# Side-chain substitutions in a minibinder against McrB

The starting design is a 66-residue minibinder that lays its second helix across mitomycin resistance protein McrB from *Streptomyces lavendulae*, with support from its first and third helices.

Starting design: MSYNEAYRYFSEEARGVTDDLELTELFNLAYETGRQQSERDALMYILIFKEIGRKKGLHIAYLDKL

Target: MTSSDGSDLTTLVNVGRSVARYFERIGITEIAQLRDRDPVELYERMSAAFGQRLDPCLLDTVMSAVDQAEGLPARPWWHYTPERKRLLAGEGHDRAGGTAGEGTA

Modelled complex:
């Protein structure tokens, strides 16, 4: 029997049943398991477990989930997109073709 | 986000999406957060993703039942 009282991932902002299933696939079922985790590493484990590169916006939701587990304010995941794009800019990375506009750094 | 801001954002994030399942994955991320925010936001994302799908020739099957 699962407890729904505060340890359930779906109590987090941005995390519903679909996102919770990605976490479960890599063995994460409780909020405490997110503490001190690298969100990029978690996203890469999810991609490996499903045998394909997952939507890059999933990384935004994982970044939010880790922040929330560490007590930081909850925000909609699209607030994380600029940081996600910086983190992934050095790798062959998203489903979309490259965006132009890699500017001066 | 307003409807127009959200539409531009999600259209850009969906630019490389080429099949129904990929579009559905992105929709689910938006919708799960939108439901937590308000019924208006949840409806807004449904409408946005129906329009993105229409323009790309893709669709999210269970939205046809809404």
């Amino acid at each position: 029997m699962t407890s729904s009282d505060g340890s359930d991932l779906t109590t987090l902002v941005n995390v519903g049943r679909s996102v919770a299933r990605y976490f479960e696939r890599i063995g994460i079922t409780e909020i405490a398991q997110l503490r001190d985790r690298d969100p990029v590493e978690l996203y890469e484990r999810m991609s490996a477990a499903f045998g394909q590169r997952l939507d890059p916006c999933l990384l935004d939701t994982v970044m939010s989930a880790v922040d929330q587990a560490e007590g930081l304010p909850a925000r909609p995941w699209w607030h994380y997109t600029p940081e996600r794009k910086r983190l992934l800019a050095g790798e062959g990375h998203d489903r979309a073709g490259g965006t132009a506009g890699e500017g001066t750094a | 986000m307003s409807y127009n801001e959200a539409y531009r954002y999600f259209s850009e994030e969906a630019r490389g999406v080429t099949d129904d399942l990929e579009l559905t994955e992105l929709f689910n991320l938006a919708y799960e957060t939108g439901r937590q925010q308000s019924e208006r936001d949840a409806l807004m994302y449904i409408l946005i993703f129906k329009e993105i799908g229409r323009k790309k020739g893709l669709h999210i099957a269970y939205l046809d039942k809404l």

Binder Tyr9, Phe10, Leu29, Thr33 and Tyr45 gather around target Trp77 and Trp78, while binder Glu32 and Gln36 reach the target backbone between Leu12 and Val19. All structures and changes in binding described here come from a model's assessment of predicted interfaces, not from measurement. Substitutions always refer to the binder.

## Mutant 1

Binder Gly16 grazes target Arg95 and Ala96, and binder Gln37 grazes target Pro76 and Trp78. How does p.Gly16Trp/p.Gln37Val fare?

It ranks far worse than the start. No reliable pose emerges, so neither substitution can be singled out.

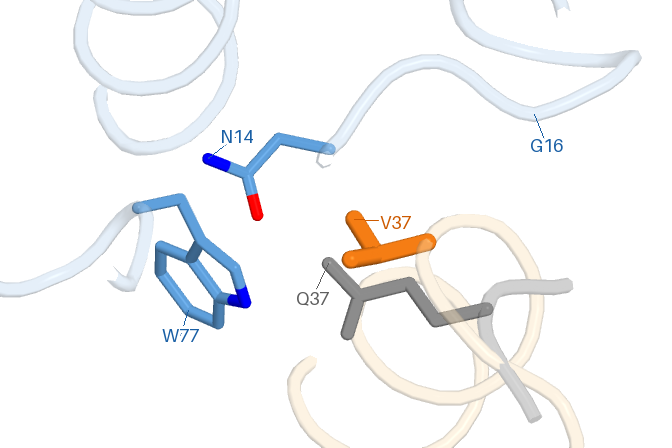
The p.Gln37Val site with the old binder overlaid on the new pose: old side chain gray, new orange, and target Asn14, Gly16 and Trp77 blue. Each close-up shows one of several predicted models, with close polar atoms joined by dashes; a bond that most other predictions lack is treated as absent in the text.

## Mutant 2

Binder Glu25 forms a salt bridge with target Arg95. What does p.Glu25Ile do?

The calculation disfavors it. Ile25 only brushes target Tyr22 and Asp55, apparently too little to replace the ion pair, and binder Glu22 also leaves target Arg95.

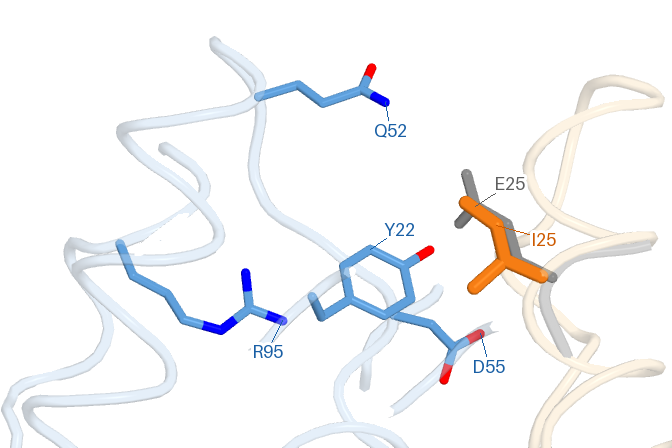
Substitution p.Glu25Ile with target Tyr22, Asp55 and Arg95.

## Mutant 3

Binder Gln36 hydrogen-bonds to the backbone of target Leu12 and Asn14 and rests against Val13. How does p.Gln36Trp rank?

Far worse, and the model cannot place the binder with confidence. A bulky indole probably cannot reproduce the amide's backbone bonds.

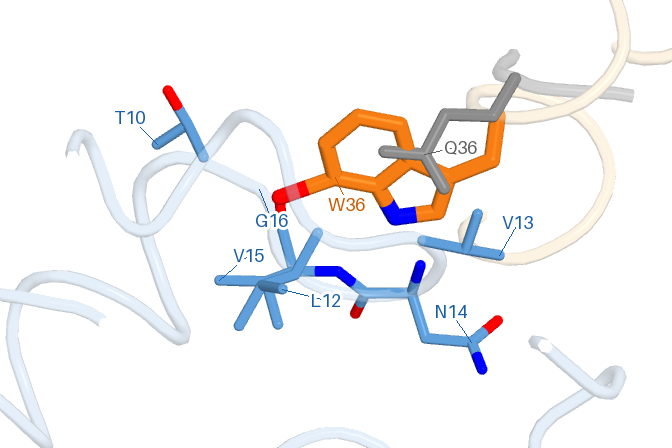
Substitution p.Gln36Trp with target Leu12, Val13 and Asn14.

## Mutant 4

Binder Thr33 hydrogen-bonds to target Asn14 and Trp77 and lies against Pro76 and Trp78. What follows from p.Thr33Gln?

The mutant is strongly disfavored. Gln33 touches target Asn14, Trp77 and Trp78 but makes neither hydrogen bond, suggesting that its polar end overshoots.

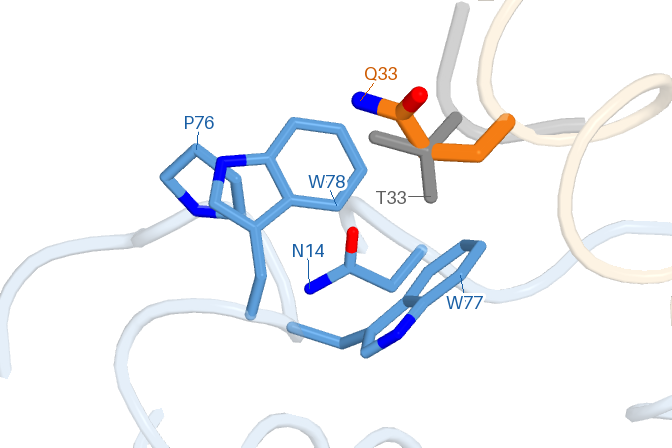
Substitution p.Thr33Gln with target Asn14, Pro76, Trp77 and Trp78.

## Mutant 5

Binder Leu26 sits against target Asp55 and Cys57. How does p.Leu26Phe compare?

It ranks worse. Phe26 keeps both partners and adds target Trp77, while binder Glu22 loses target Arg95. The contacts offer no clear explanation.

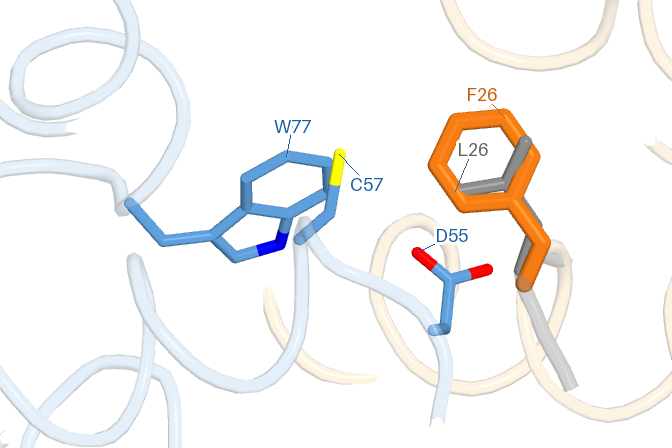
Substitution p.Leu26Phe with target Asp55, Cys57 and Trp77.

## Mutant 6

Binder Gly16, in a loop, skims target Arg95 and Ala96. What about p.Gly16Leu?

This is disfavored. Leu16 finds no lasting partner, and binder Glu22 loses target Arg95. The loop may need glycine's flexibility.

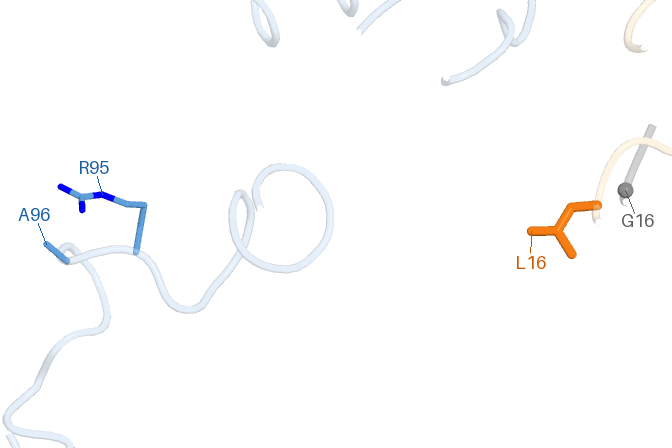
Substitution p.Gly16Leu with target Arg95 and Ala96.

## Mutant 7

Binder Tyr9, in the first helix, packs against target Trp77, Trp78 and Thr81, hydrogen-bonding to the last. How does p.Tyr9Phe fare?

It ranks better and becomes the running best. Phe9 keeps the packing without the hydrogen bond. The ring probably matters most here, and a partly buried hydroxyl may not repay the cost of shedding water.

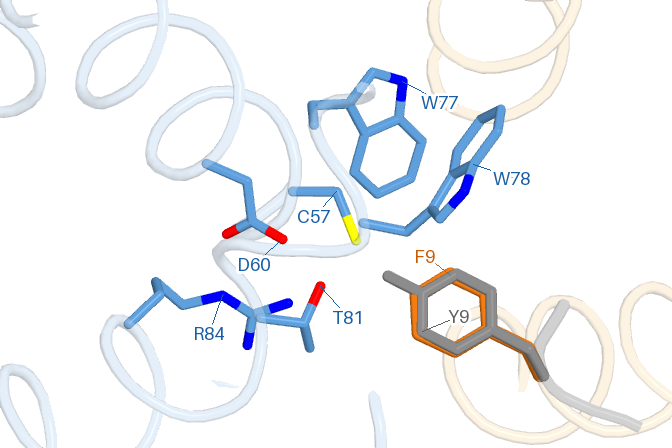
Substitution p.Tyr9Phe with target Trp77, Trp78 and Thr81.

## Mutant 8

In the running best, binder Glu25 and Asn28 merely brush target Tyr22 and Ser18, respectively. What does p.Glu25Ile/p.Asn28Ile do?

The calculation favors the pair, and both carry forward. Ile25 packs against target Leu54 and Asp55, Ile28 against target Ser18, and binder Glu32 gains a bond to the backbone of target Arg17. Unlike in mutant 2, there is no salt bridge to lose, which may explain the contrast. Neither isoleucine can take sole credit.

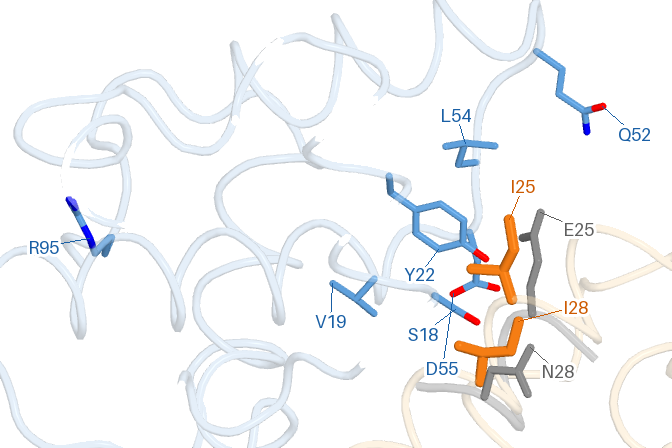
Substitutions p.Glu25Ile/p.Asn28Ile with target Ser18, Tyr22, Leu54 and Asp55.

## Mutant 9

Binder Ile28 rests on target Ser18. Where does p.Ile28Met rank?

About level, so Ile28 stays. Met28 additionally reaches target Tyr22, but binder Glu32 loses its bond to target Arg17, and the changes may cancel.

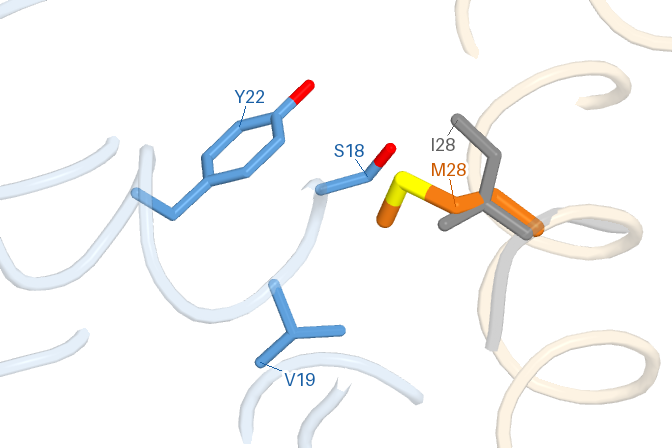
Substitution p.Ile28Met with target Ser18, Val19 and Tyr22.

## Mutant 10

Binder Leu29 nestles among target Cys57, Leu58, Thr61 and Trp77. What happens with p.Leu29Thr?

The design ranks far worse. Thr29 retains target Leu58 and Trp77, including a backbone hydrogen bond to the latter, but loses Cys57 and Thr61. The smaller, more polar residue probably underfills this pocket.

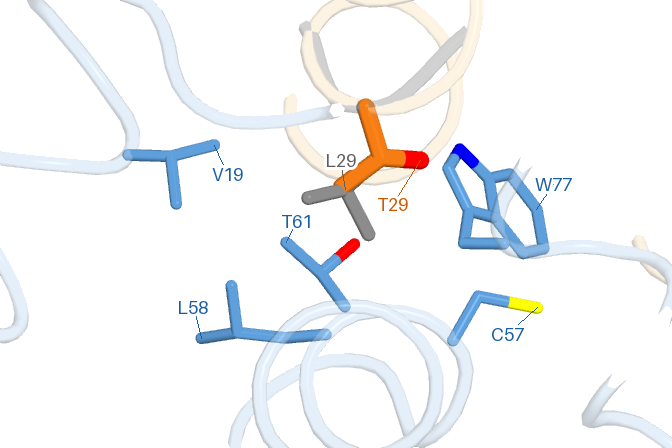
Substitution p.Leu29Thr with target Cys57, Leu58, Thr61 and Trp77.

## Mutant 11

Binder loop residue Val17 grazes target Asp55, and binder Ile28 contacts target Ser18. How does p.Val17His/p.Ile28Met compare?

It is disfavored, although His17 hydrogen-bonds to target Asp55, Met28 adds target Tyr22, and binder Tyr62 bonds to target Ser18. Since Met28 alone is neutral, His17 is the likelier cause, for reasons the contacts leave unclear.

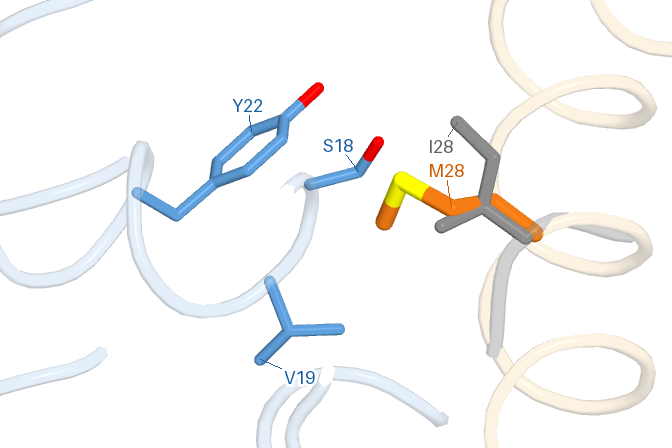
Substitution p.Ile28Met with target Ser18, Val19 and Tyr22.

## Mutant 12

Binder Glu32 hydrogen-bonds to the target backbone from Gly16 through Val19, and to the Ser18 side chain. What does p.Glu32Asp do?

The calculation strongly disfavors it. Asp32 scarcely reaches target Gly16 and Arg17. Glutamate appears to cap the start of a target helix, accepting bonds from exposed amides, and aspartate is probably a methylene too short.

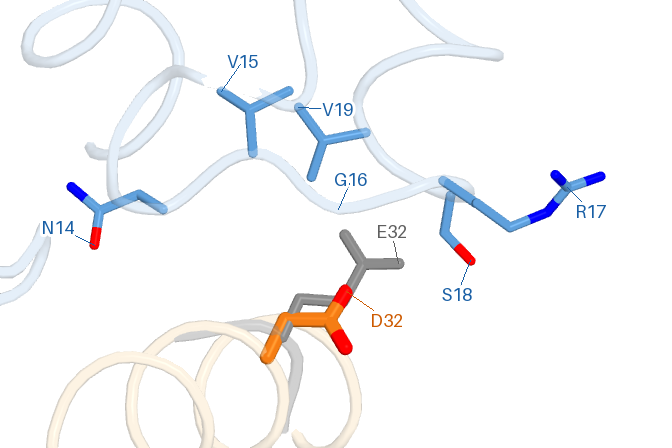
Substitution p.Glu32Asp with target Gly16, Arg17, Ser18 and Val19.

## Mutant 13

Binder Asp19, in a loop, lightly touches target Gln52. How does p.Asp19Ser fare?

It ranks worse. Ser19 has no consistent target contact, but so small a change leaves the result unexplained.

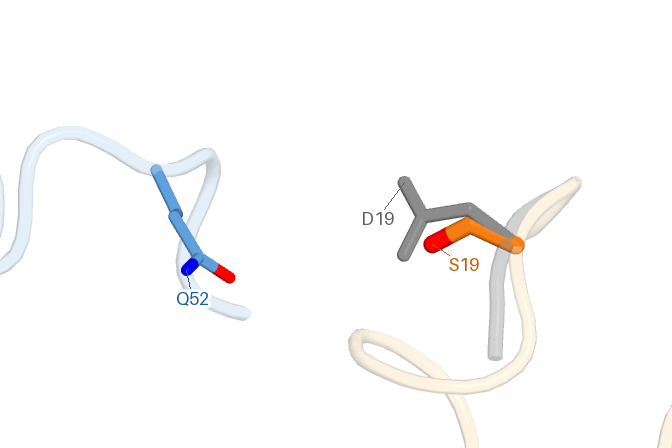
Substitution p.Asp19Ser with target Gln52.

## Mutant 14

Binder Ile25 lies against target Leu54 and Asp55. What about p.Ile25Met?

It probably ranks worse, and Ile25 stays. Met25 adds target Tyr22, but binder Leu26 loses target Asp55 and binder Gln36 loses a bond to target Val15. The longer chain may shift the helix slightly.

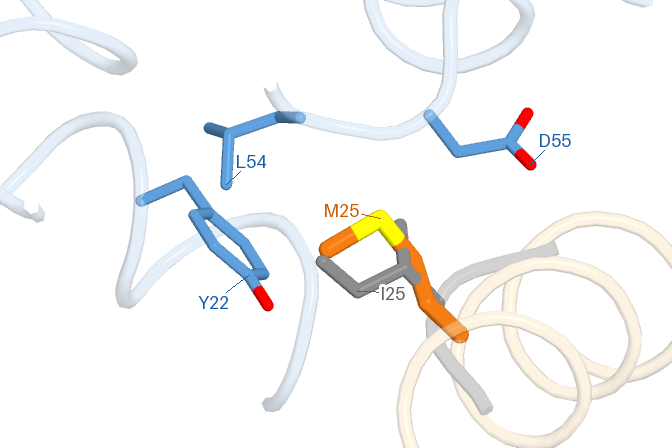
Substitution p.Ile25Met with target Tyr22, Leu54 and Asp55.

## Mutant 15

Binder Leu21, early in the second helix, leans on target Gln52. Where does p.Leu21Asn rank?

Better, making it the running best. Asn21 only grazes target Gln52, so contacts do not explain the gain. A polar residue may simply suit this edge of the interface.

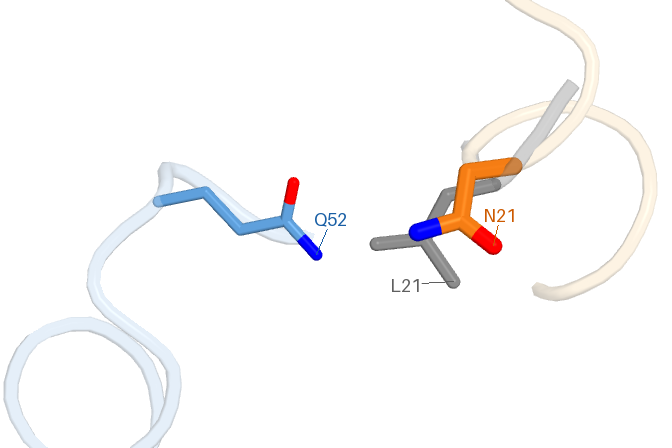
Substitution p.Leu21Asn with target Gln52.

## Mutant 16

Binder Ile25 and Leu26 together cover target Leu54, Asp55 and Cys57. What follows from p.Ile25Met/p.Leu26Met?

The pair is disfavored. Met25 adds target Tyr22 and Leu58, but Met26 hardly meets target Asp55 and Cys57, and binder Ile28 leaves target Ser18. The lost packing may outweigh the gains, though blame cannot be apportioned.

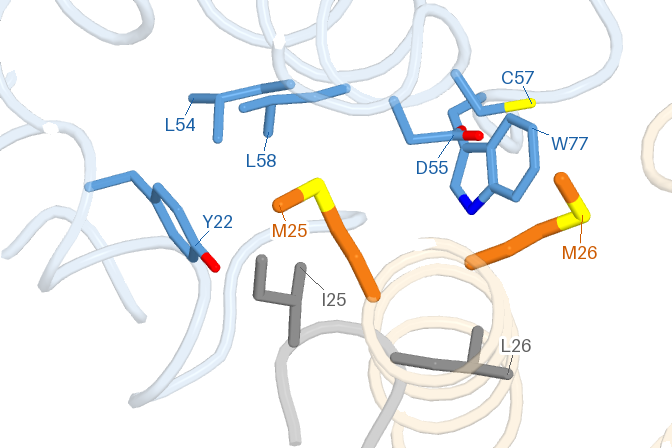
Substitutions p.Ile25Met/p.Leu26Met with target Tyr22, Leu54, Asp55, Cys57 and Leu58.

## Mutant 17

Binder Gln36 now bonds to the backbone of target Leu12, Asn14 and Val15 while touching Val13. How does p.Gln36Ile compare?

It ranks far worse. Ile36 keeps target Val13, but its side chain cannot hydrogen-bond. Together with mutant 3, this suggests that the amide is what counts.

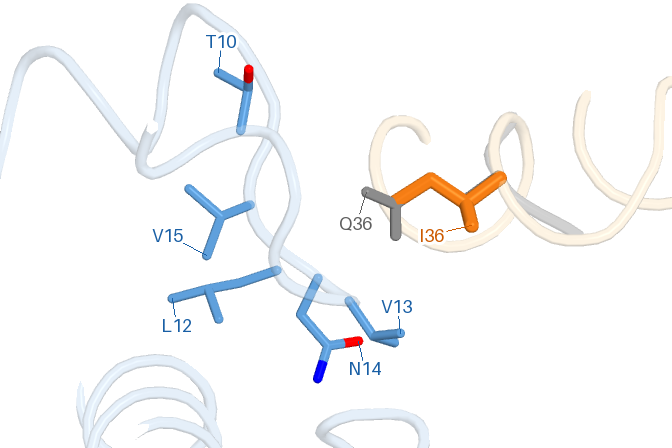
Substitution p.Gln36Ile with target Leu12, Val13, Asn14 and Val15.

## Mutant 18

Binder Glu22 packs against target Asp55, which is also negatively charged. What does p.Glu22Asn do?

It is slightly favored and is kept. Asn22 hydrogen-bonds to the backbone of target Arg53 and Asp55 and packs against Leu54 and Asp55. The neutral amide plausibly relieves repulsion while satisfying the loop's backbone.

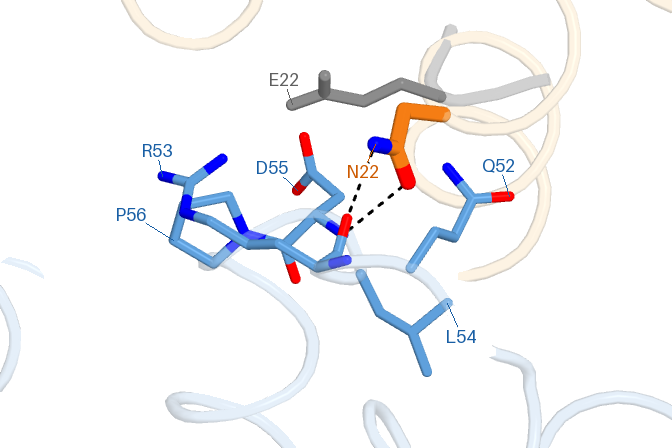
Substitution p.Glu22Asn with target Arg53, Leu54 and Asp55.

## What McrB asks of a binder

The best design overall is mutant 18, carrying p.Tyr9Phe/p.Leu21Asn/p.Glu22Asn/p.Glu25Ile/p.Asn28Ile. It ranks far better than the start, with a confidently predicted interface.

Final design: MSYNEAYRFFSEEARGVTDDNNLTILFILAYETGRQQSERDALMYILIFKEIGRKKGLHIAYLDKL

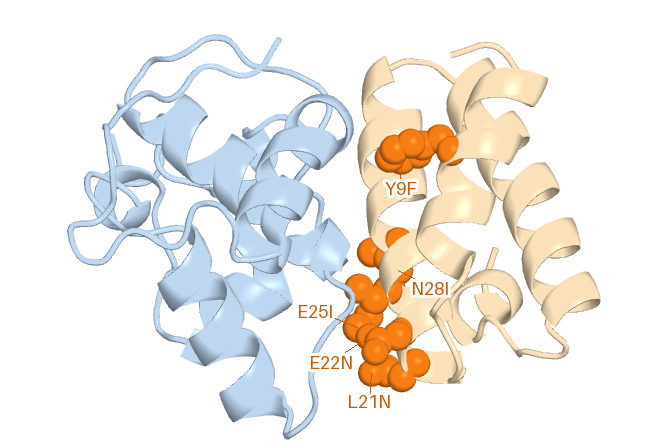
The final complex, with the target pale blue, the binder pale orange and side chains differing from the start as orange spheres.

The predictions favor precise polar anchors on the binder's second helix: Glu32 for the target backbone at Gly16 to Val19, Thr33 for target Asn14, and Gln36 for the adjoining loop backbone. Beside them, they favor binder Leu29 in the pocket by target Trp77, and binder Phe9 against both target tryptophans.

Around this core, the preferred binder has Leu26, the Ile25 and Ile28 pair, and neutral amides at positions 21 and 22, facing the target loop from Gln52 to Asp55.

The calculations argue against shortening binder residues 29 or 32, lengthening 33, making 36 hydrophobic, or placing phenylalanine at 26. The substitutions tried at binder loop positions 16, 17 and 19 also appear only in disfavored mutants. Extra contacts alone do not ensure better predicted binding.